Researcher: A helix-borne tryptophan stands out at this site on our target, a DUF7674 domain-containing protein from Pseudonocardiaceae.

The target is: MADWRTRAASLLPELTAVVERESWSCHVFLTELWQLALDGHREDDRDLLTRVYGFAHWCFRQEQFLANAAVVSFYEHVFDEWELRDAVAPWLPTEVVDKVRPLWEWRWPQERLSEVDRLLSGSGTPGERAV

The starting nanobody is: EVQLVESGGGLVQPGRSLTLSCAASGFPVYALPMGWYRQAPGKQRELVAAIGSGYTKYADSVKGRFTISRDNAKNSIYLQMNSLRPEDTALYYCAAKNVILDKTYWGQGTQVTVSS

Backbone model:
């Protein structure tokens, strides 16, 4: 596995205690990372969100086990707080959506899938927002 | 090398319990969605239970009777099967899904037979 601990401690000092507490599992860290992302969305903290989503995307681009952990522990859950869906959708790269969508299909009713598909097709362009 | 090895199948009477085990190697069990599938003679393979990060899912036919669990220290998942019925008779498979590679890994299966 890639050395996610060093990168996490550098990029996300807010979660240093989680890195130190978890002996070898990136899974718990990525779950806590999503909780931190929720704080960032609720506060509209763009610098925090850039670091959070940047770390998750870095994990996605690593070897297959770290990439799978990013999908199942972080990306699979980004629409769990349904009221935030409009804020979340622009942060998801197309390559990530292609890999996580089968998990959503397995979990969600069709109505929820259709709304997420709409959000990702229409609001995934950063230029549509004053950012 | 990803490998999944099921165990714990057997012949049991209706109403009894059985625990299936799936030992995984080549990946940590928390890193991939995993589950139990079953296939009765002449039928298609069907999902019985799944476990992912922060969720479980069950087929309606087993909900309330079966419980999937994960033990990271033993790198294994389990299926606790209570109140077994003859219609639960099937070959039970452990599966793990690698969504990055779009690939499902399967065990060889363990037979469960529920009969008087």
């Amino acid at each position: 596995m890639a050395d996610w601990r060093t990168r996490a401690a550098s990029l996300l000092p807010e979660l240093t205690a989680v890195v130190e507490r978890e002996s070898w599992s990136c899974h718990v860290f990525l779950t806590e990372l999503w909780q931190l992302a929720l704080d960032g969305h609720r506060e509209d903290d763009r610098d925090l969100l850039t670091r959070v989503y940047g770390f998750a995307h870095w994990c996605f681009r690593q070897e297959q086990f770290l990439a799978n952990a990013a999908v199942v522990s972080f990306y699979e859950h980004v629409f769990d707080e349904w009221e935030l869906r409009d804020a979340v959708a622009p942060w998801l790269p197309t390559e990530v959506v292609d890999k996580v969508r089968p998990l959503w299909e397995w979990r969600w009713p069709q109505e929820r899938l259709s709304e997420v598909d709409r959000l990702l097709s229409g609001s995934g362009t950063p230029g549509e927002r004053a950012v | 090398e990803v490998q999944l090895v099921e165990s714990g199948g057997g012949l049991v009477q209706p109403g009894r319990s059985l625990t299936l085990s799936c030992a995984a190697s080549g990946f940590p069990v928390y890193a991939l969605p995993m589950g139990w599938y079953r296939q009765a003679p002449g039928k298609q393979r069907e999902l019985v239970a799944a476990i992912g990060s922060g969720y479980t899912k069950y087929a309606d036919s087993v909900k309330g009777r079966f419980t999937i669990s994960r033990d990271n220290a033993k790198n294994s998942i389990y299926l606790q099967m209570n109140s077994l019925r003859p219609e639960d008779t099937a070959l039970y498979y452990c599966a793990a899904k690698n969504v990055i590679l779009d690939k499902t890994y399967w065990g060889q299966g363990t037979q469960v037979t529920v009969s008087s």

How do they meet?

Modeller: Every structure and binding outcome here is a computational prediction, with nothing measured. Numbering runs sequentially along each chain, not by an antibody scheme. That tryptophan, target Trp106, meets binder Leu47, Ala50 and Lys57. The binder's CDR1 loop reaches target His27, while CDR3 lies against target Asn68.

Researcher: Taking mutations on the binder, what does M34L+I100E do?

Modeller: Predicted binding is far weaker. Ile100 nestles against target Phe60, Ala67, Asn68 and Lys99, whereas Met34 has no consistent contact. The candidate cannot be placed reliably, so its contacts are unknown.

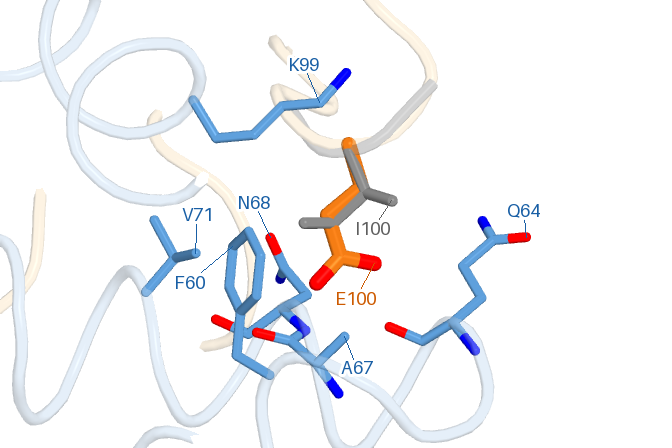
I100E near target Phe60, Ala67 and Lys99, with the old side chain gray, the new orange and target residues blue. Throughout, dashed lines are the polar contacts of just the one model drawn; the text follows the consensus of the predictions, so the two can differ.

Researcher: And P33Y+I100Y?

Modeller: The modelled interface deteriorates. Tyrosines replace Pro33, against target Val72, and Ile100, against target Phe60. Crowding is possible, but no trustworthy structure emerges and neither mutation is isolated.

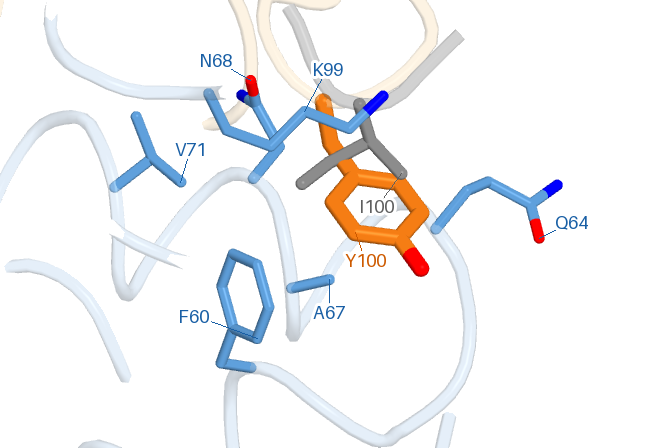
I100Y beside target Phe60, Ala67 and Asn68.

Researcher: What about I100E alone?

Modeller: It is predicted to be strongly deleterious, again without a dependable pose. The largely nonpolar patch around target Phe60 probably cannot compensate for stripping water from a carboxylate.

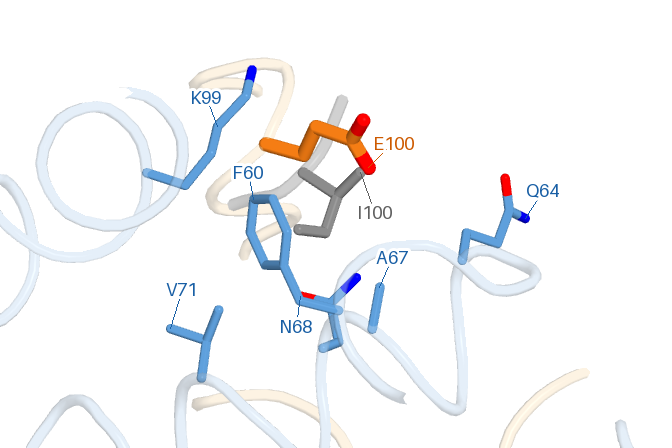
I100E laid onto the earlier pose, near target Phe60 and Val71.

Researcher: How does P33Y+S53Y fare?

Modeller: It is predicted to be neutral, so the starting design remains the incumbent. Tyr33 keeps target Val72, adds Leu103 and hydrogen-bonds to Glu76. Tyr53 trades serine's hydrogen bond to target His27 for packing. Gains and losses may cancel.

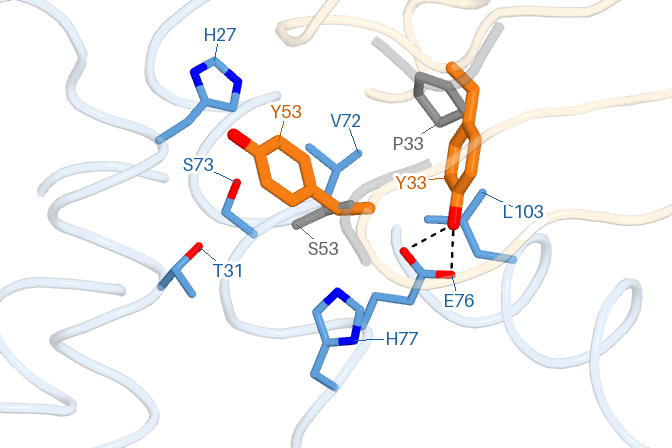
P33Y+S53Y with target His27, Val72 and Glu76.

Researcher: What happens with Y30T+N98D?

Modeller: The modelled interface improves, and both mutations carry forward. Thr30 keeps target His27 but gives up Trp24 and Ser25. Asp98 retains the hydrogen bond to target Asn68 and adds another to Gln64, while binder Ser53 gains contacts with target Val72 and His77. A carboxylate suits those amide donors, though neither mutation earns sole credit.

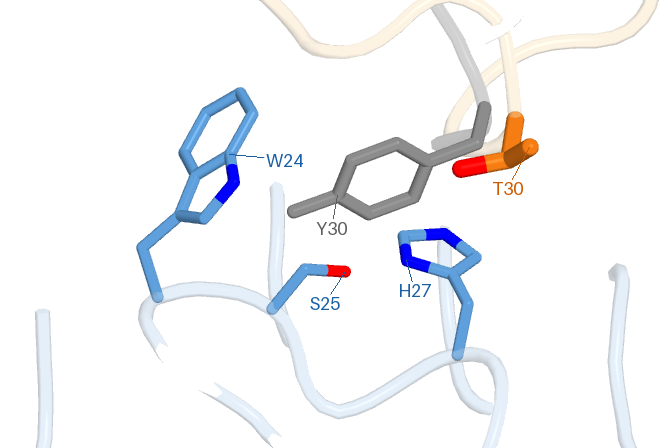
Y30T beside target Trp24, Ser25 and His27.

Researcher: And S53Q+Y55R?

Modeller: This candidate is a poorer predicted binder than the incumbent. Gln53 touches target His27, losing serine's hydrogen bonding to His77. Arg55 replaces tyrosine's hydrogen bond to target Glu76 with a salt bridge, but sits near target Arg107, which may repel it.

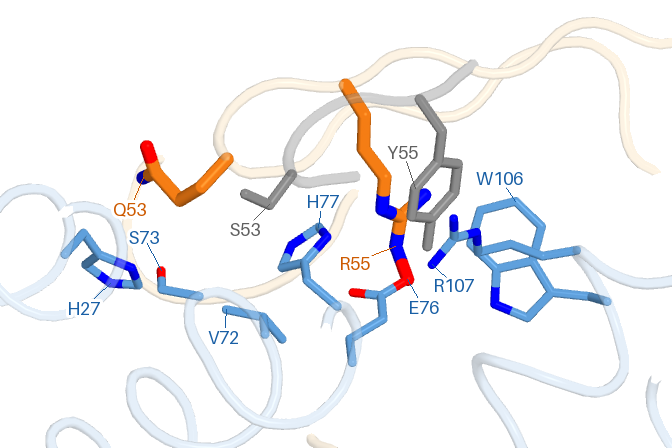
S53Q+Y55R among target Glu76, His77 and Arg107.

Researcher: What does T30H+V99Y do?

Modeller: Predicted binding is essentially unchanged, and the incumbent stays. His30 adds a backbone hydrogen bond to target His27. Tyr99 swaps target Val71 for Pro102 but keeps its backbone bond to Asn68, perhaps explaining the tolerance.

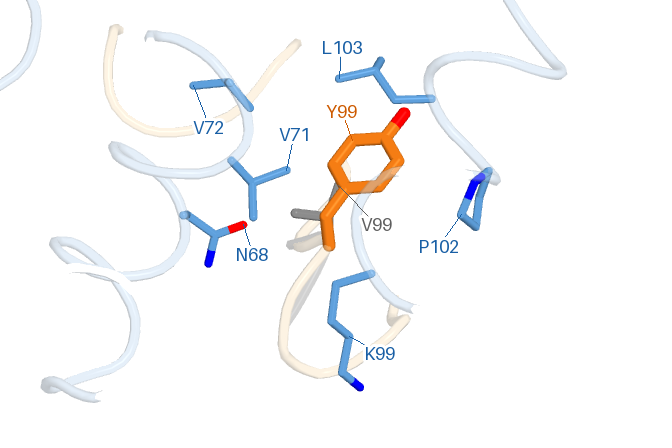
V99Y with target Val71, Pro102 and Leu103.

Researcher: How about Y55E?

Modeller: The modelled interaction gets weaker. Tyrosine hydrogen-bonds to target Glu76 and rests against Arg107. Glutamate loses these contacts and brings negative charge near target Glu76 and Asp80, making repulsion a likely contributor.

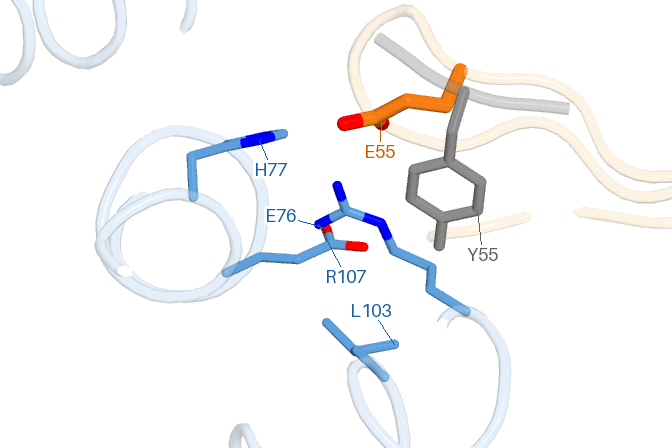
Y55E near target Glu76 and Arg107.

Researcher: And T30F+L32Y?

Modeller: Predicted binding is stronger, making this the incumbent. Phe30 reaches target Ser25 as well as His27. Tyr32 preserves leucine's packing against target Asn68 and hydrogen-bonds to Gln64. The rings plausibly cover this surface more fully.

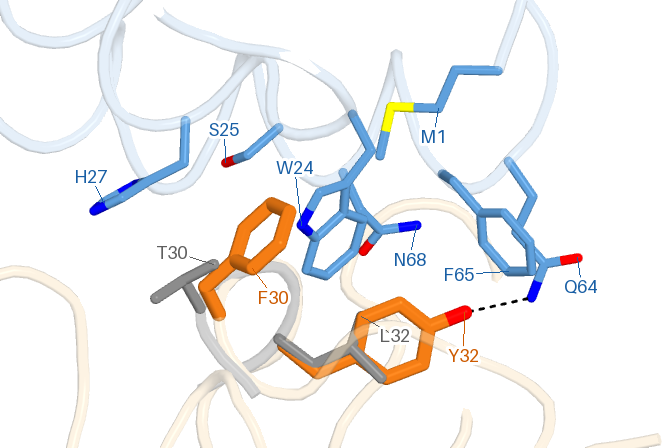
T30F+L32Y with target Ser25, His27, Gln64 and Asn68.

Researcher: What about K97Y?

Modeller: It is predicted to be beneficial and is kept. Lysine only grazes target Asn68, whereas tyrosine lies against target Leu103, a nonpolar partner that probably suits the ring. Binder Tyr32 also shifts its hydrogen bond from target Gln64 to Asn68.

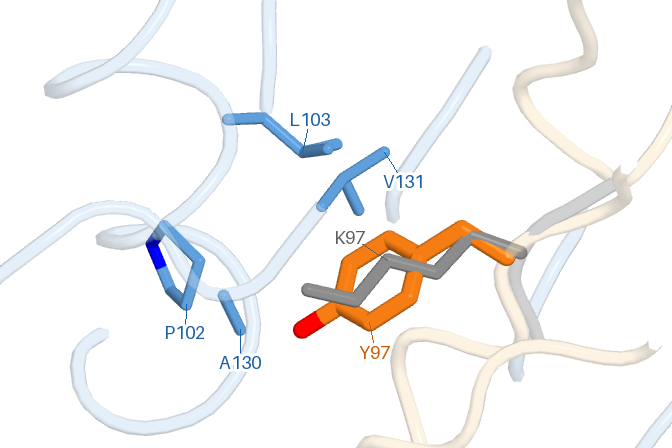
K97Y beside target Pro102 and Leu103.

Researcher: How does F30Y+D98N fare?

Modeller: The modelled interface deteriorates. Tyr30 keeps target His27 but loses the Cys26 contact that phenylalanine now makes. Although Asn98 bonds to target Gln64 as well as Asn68, binder Ala31 loses target Asn68 and Ala69. Looser CDR1 packing may outweigh the added bond.

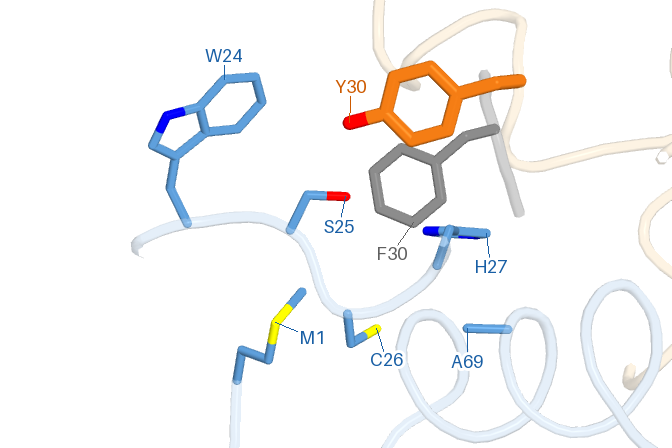
F30Y near target Trp24, Cys26 and His27.

Researcher: And F30Y+K57H?

Modeller: Predicted binding is weaker. His57 hydrogen-bonds to the backbone of target Trp106, where lysine provides packing, and the same CDR1 contacts disappear. The repetition casts suspicion on Tyr30's hydroxyl without isolating it.

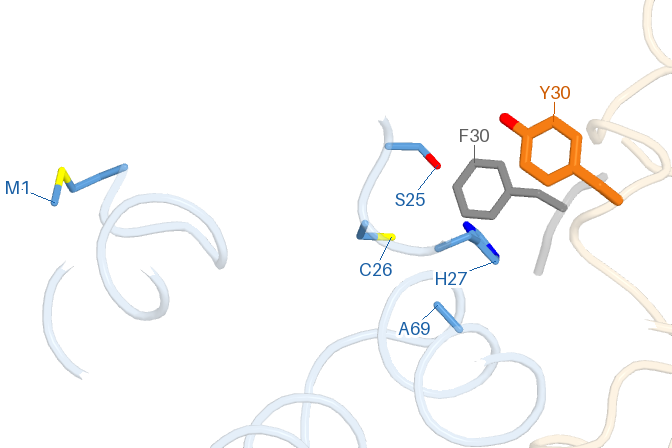
F30Y with target Cys26, His27 and Ala69.

Researcher: What happens with S53T+Y55S?

Modeller: The pair is predicted to be deleterious. Thr53 hydrogen-bonds to target Glu76 instead of His77. Ser55 merely brushes target Trp106, seemingly too short to replace tyrosine's spread across Glu76, Trp106 and Arg107.

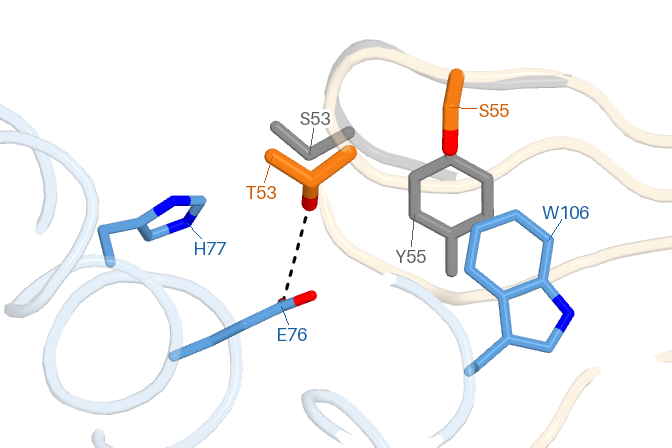
S53T+Y55S near target Glu76, His77 and Trp106, with the old binder laid onto the new pose.

Researcher: What about F30L+P33Y?

Modeller: It is a much poorer predicted binder. Leu30 loses target Cys26. Tyr33 adds packing against target Trp106 and a hydrogen bond to Glu76, but binder Tyr55 loses its own bond to that glutamate. The tyrosines may compete, though the contacts hardly explain so large a drop.

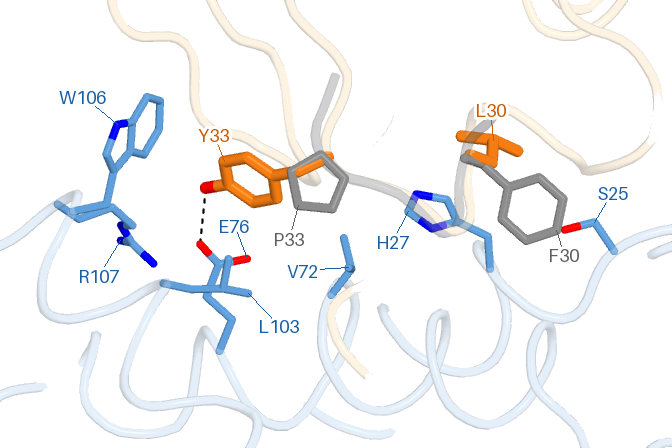
F30L+P33Y with target His27, Glu76 and Trp106.

Researcher: And V29I+D102S?

Modeller: The modelled interaction gets stronger, and both mutations are kept. Neither side chain at position 29 consistently touches the target, nor does Asp102, and Ser102 only skims target Lys99. The contacts leave this gain unexplained.

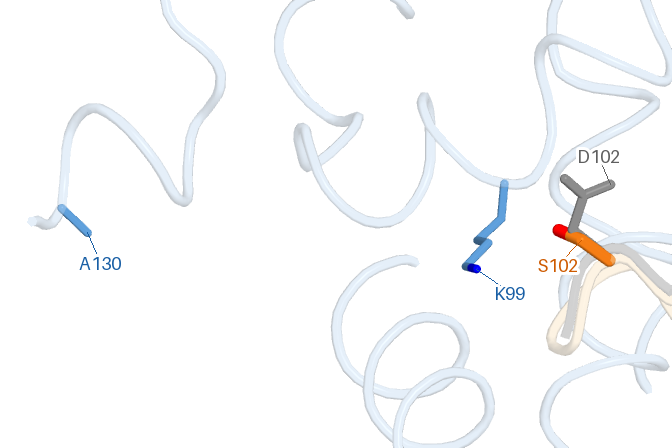
D102S near target Lys99 and Ala130.

Researcher: What does Y32L do?

Modeller: Predicted binding is weaker. Leucine keeps target Asn68 but misses Phe65, which tyrosine contacts in the incumbent. Binder Phe30 and Ala31 lose packing too, suggesting that the ring helps seat the loop.

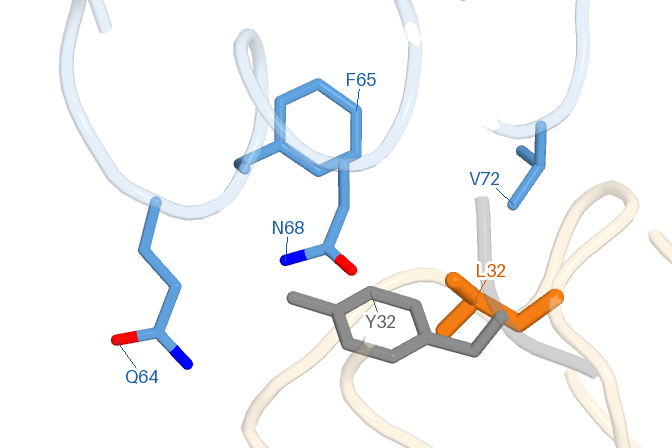
Y32L beside target Phe65 and Asn68.

Researcher: And Y32L+Y97K?

Modeller: The modelled interface deteriorates sharply. Leu32 again misses target Phe65, and Lys97 gives up tyrosine's contact with target Leu103, scarcely reaching Asn68. The steeper decline than with Y32L alone supports a contribution from Tyr97.

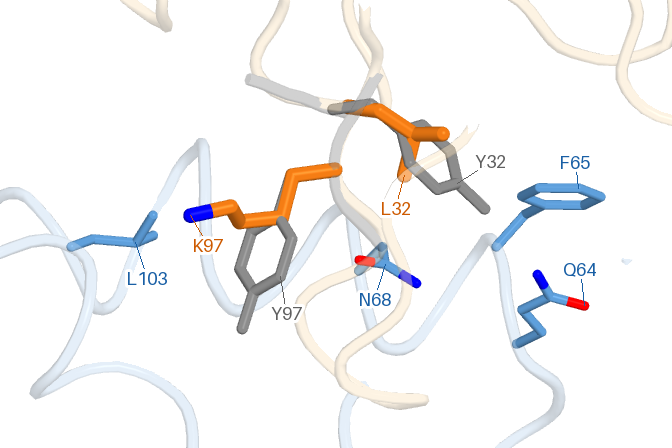
Y32L+Y97K with target Phe65, Asn68 and Leu103.

Researcher: Which design comes out best overall?

Modeller: The one carrying V29I+Y30F+L32Y+K97Y+N98D+D102S relative to the start. It is a far better predicted binder, with a confidently modelled interface.

Its sequence is: EVQLVESGGGLVQPGRSLTLSCAASGFPIFAYPMGWYRQAPGKQRELVAAIGSGYTKYADSVKGRFTISRDNAKNSIYLQMNSLRPEDTALYYCAAYDVILSKTYWGQGTQVTVSS

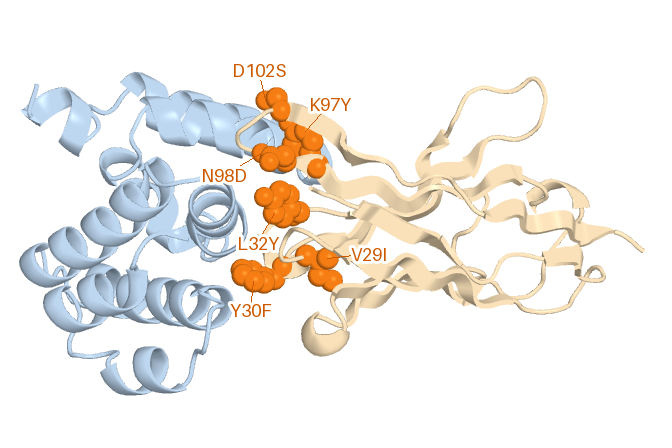
The final complex, with the target pale blue, the binder pale orange and side chains that differ from the start as orange spheres.

Researcher: So what does this target want from a binder?

Modeller: The predictions favor nonpolar packing supported by well-placed hydrogen bonds. In CDR3, that means aliphatic Ile100 against target Phe60 and Ala67, aromatic Tyr97 on target Leu103, and hydrogen bonds from Asp98 and the Val99 backbone to target Asn68. In CDR1, they favor Phe30 beside target Cys26 and His27, Tyr32 against target Phe65, and compact Pro33 on target Val72. In CDR2, small, polar Ser53 suits target His77, while Tyr55 and Lys57 lie against target Trp106.

They disfavor glutamate at binder positions 55 and 100, and removing the rings at 32 and 97. Tyrosine at 100, tyrosine or leucine at 30, and arginine or serine at 55 also look unfavorable, although that evidence comes only from paired mutations. An added hydrogen bond or salt bridge does not ensure stronger predicted binding when neighboring contacts are lost.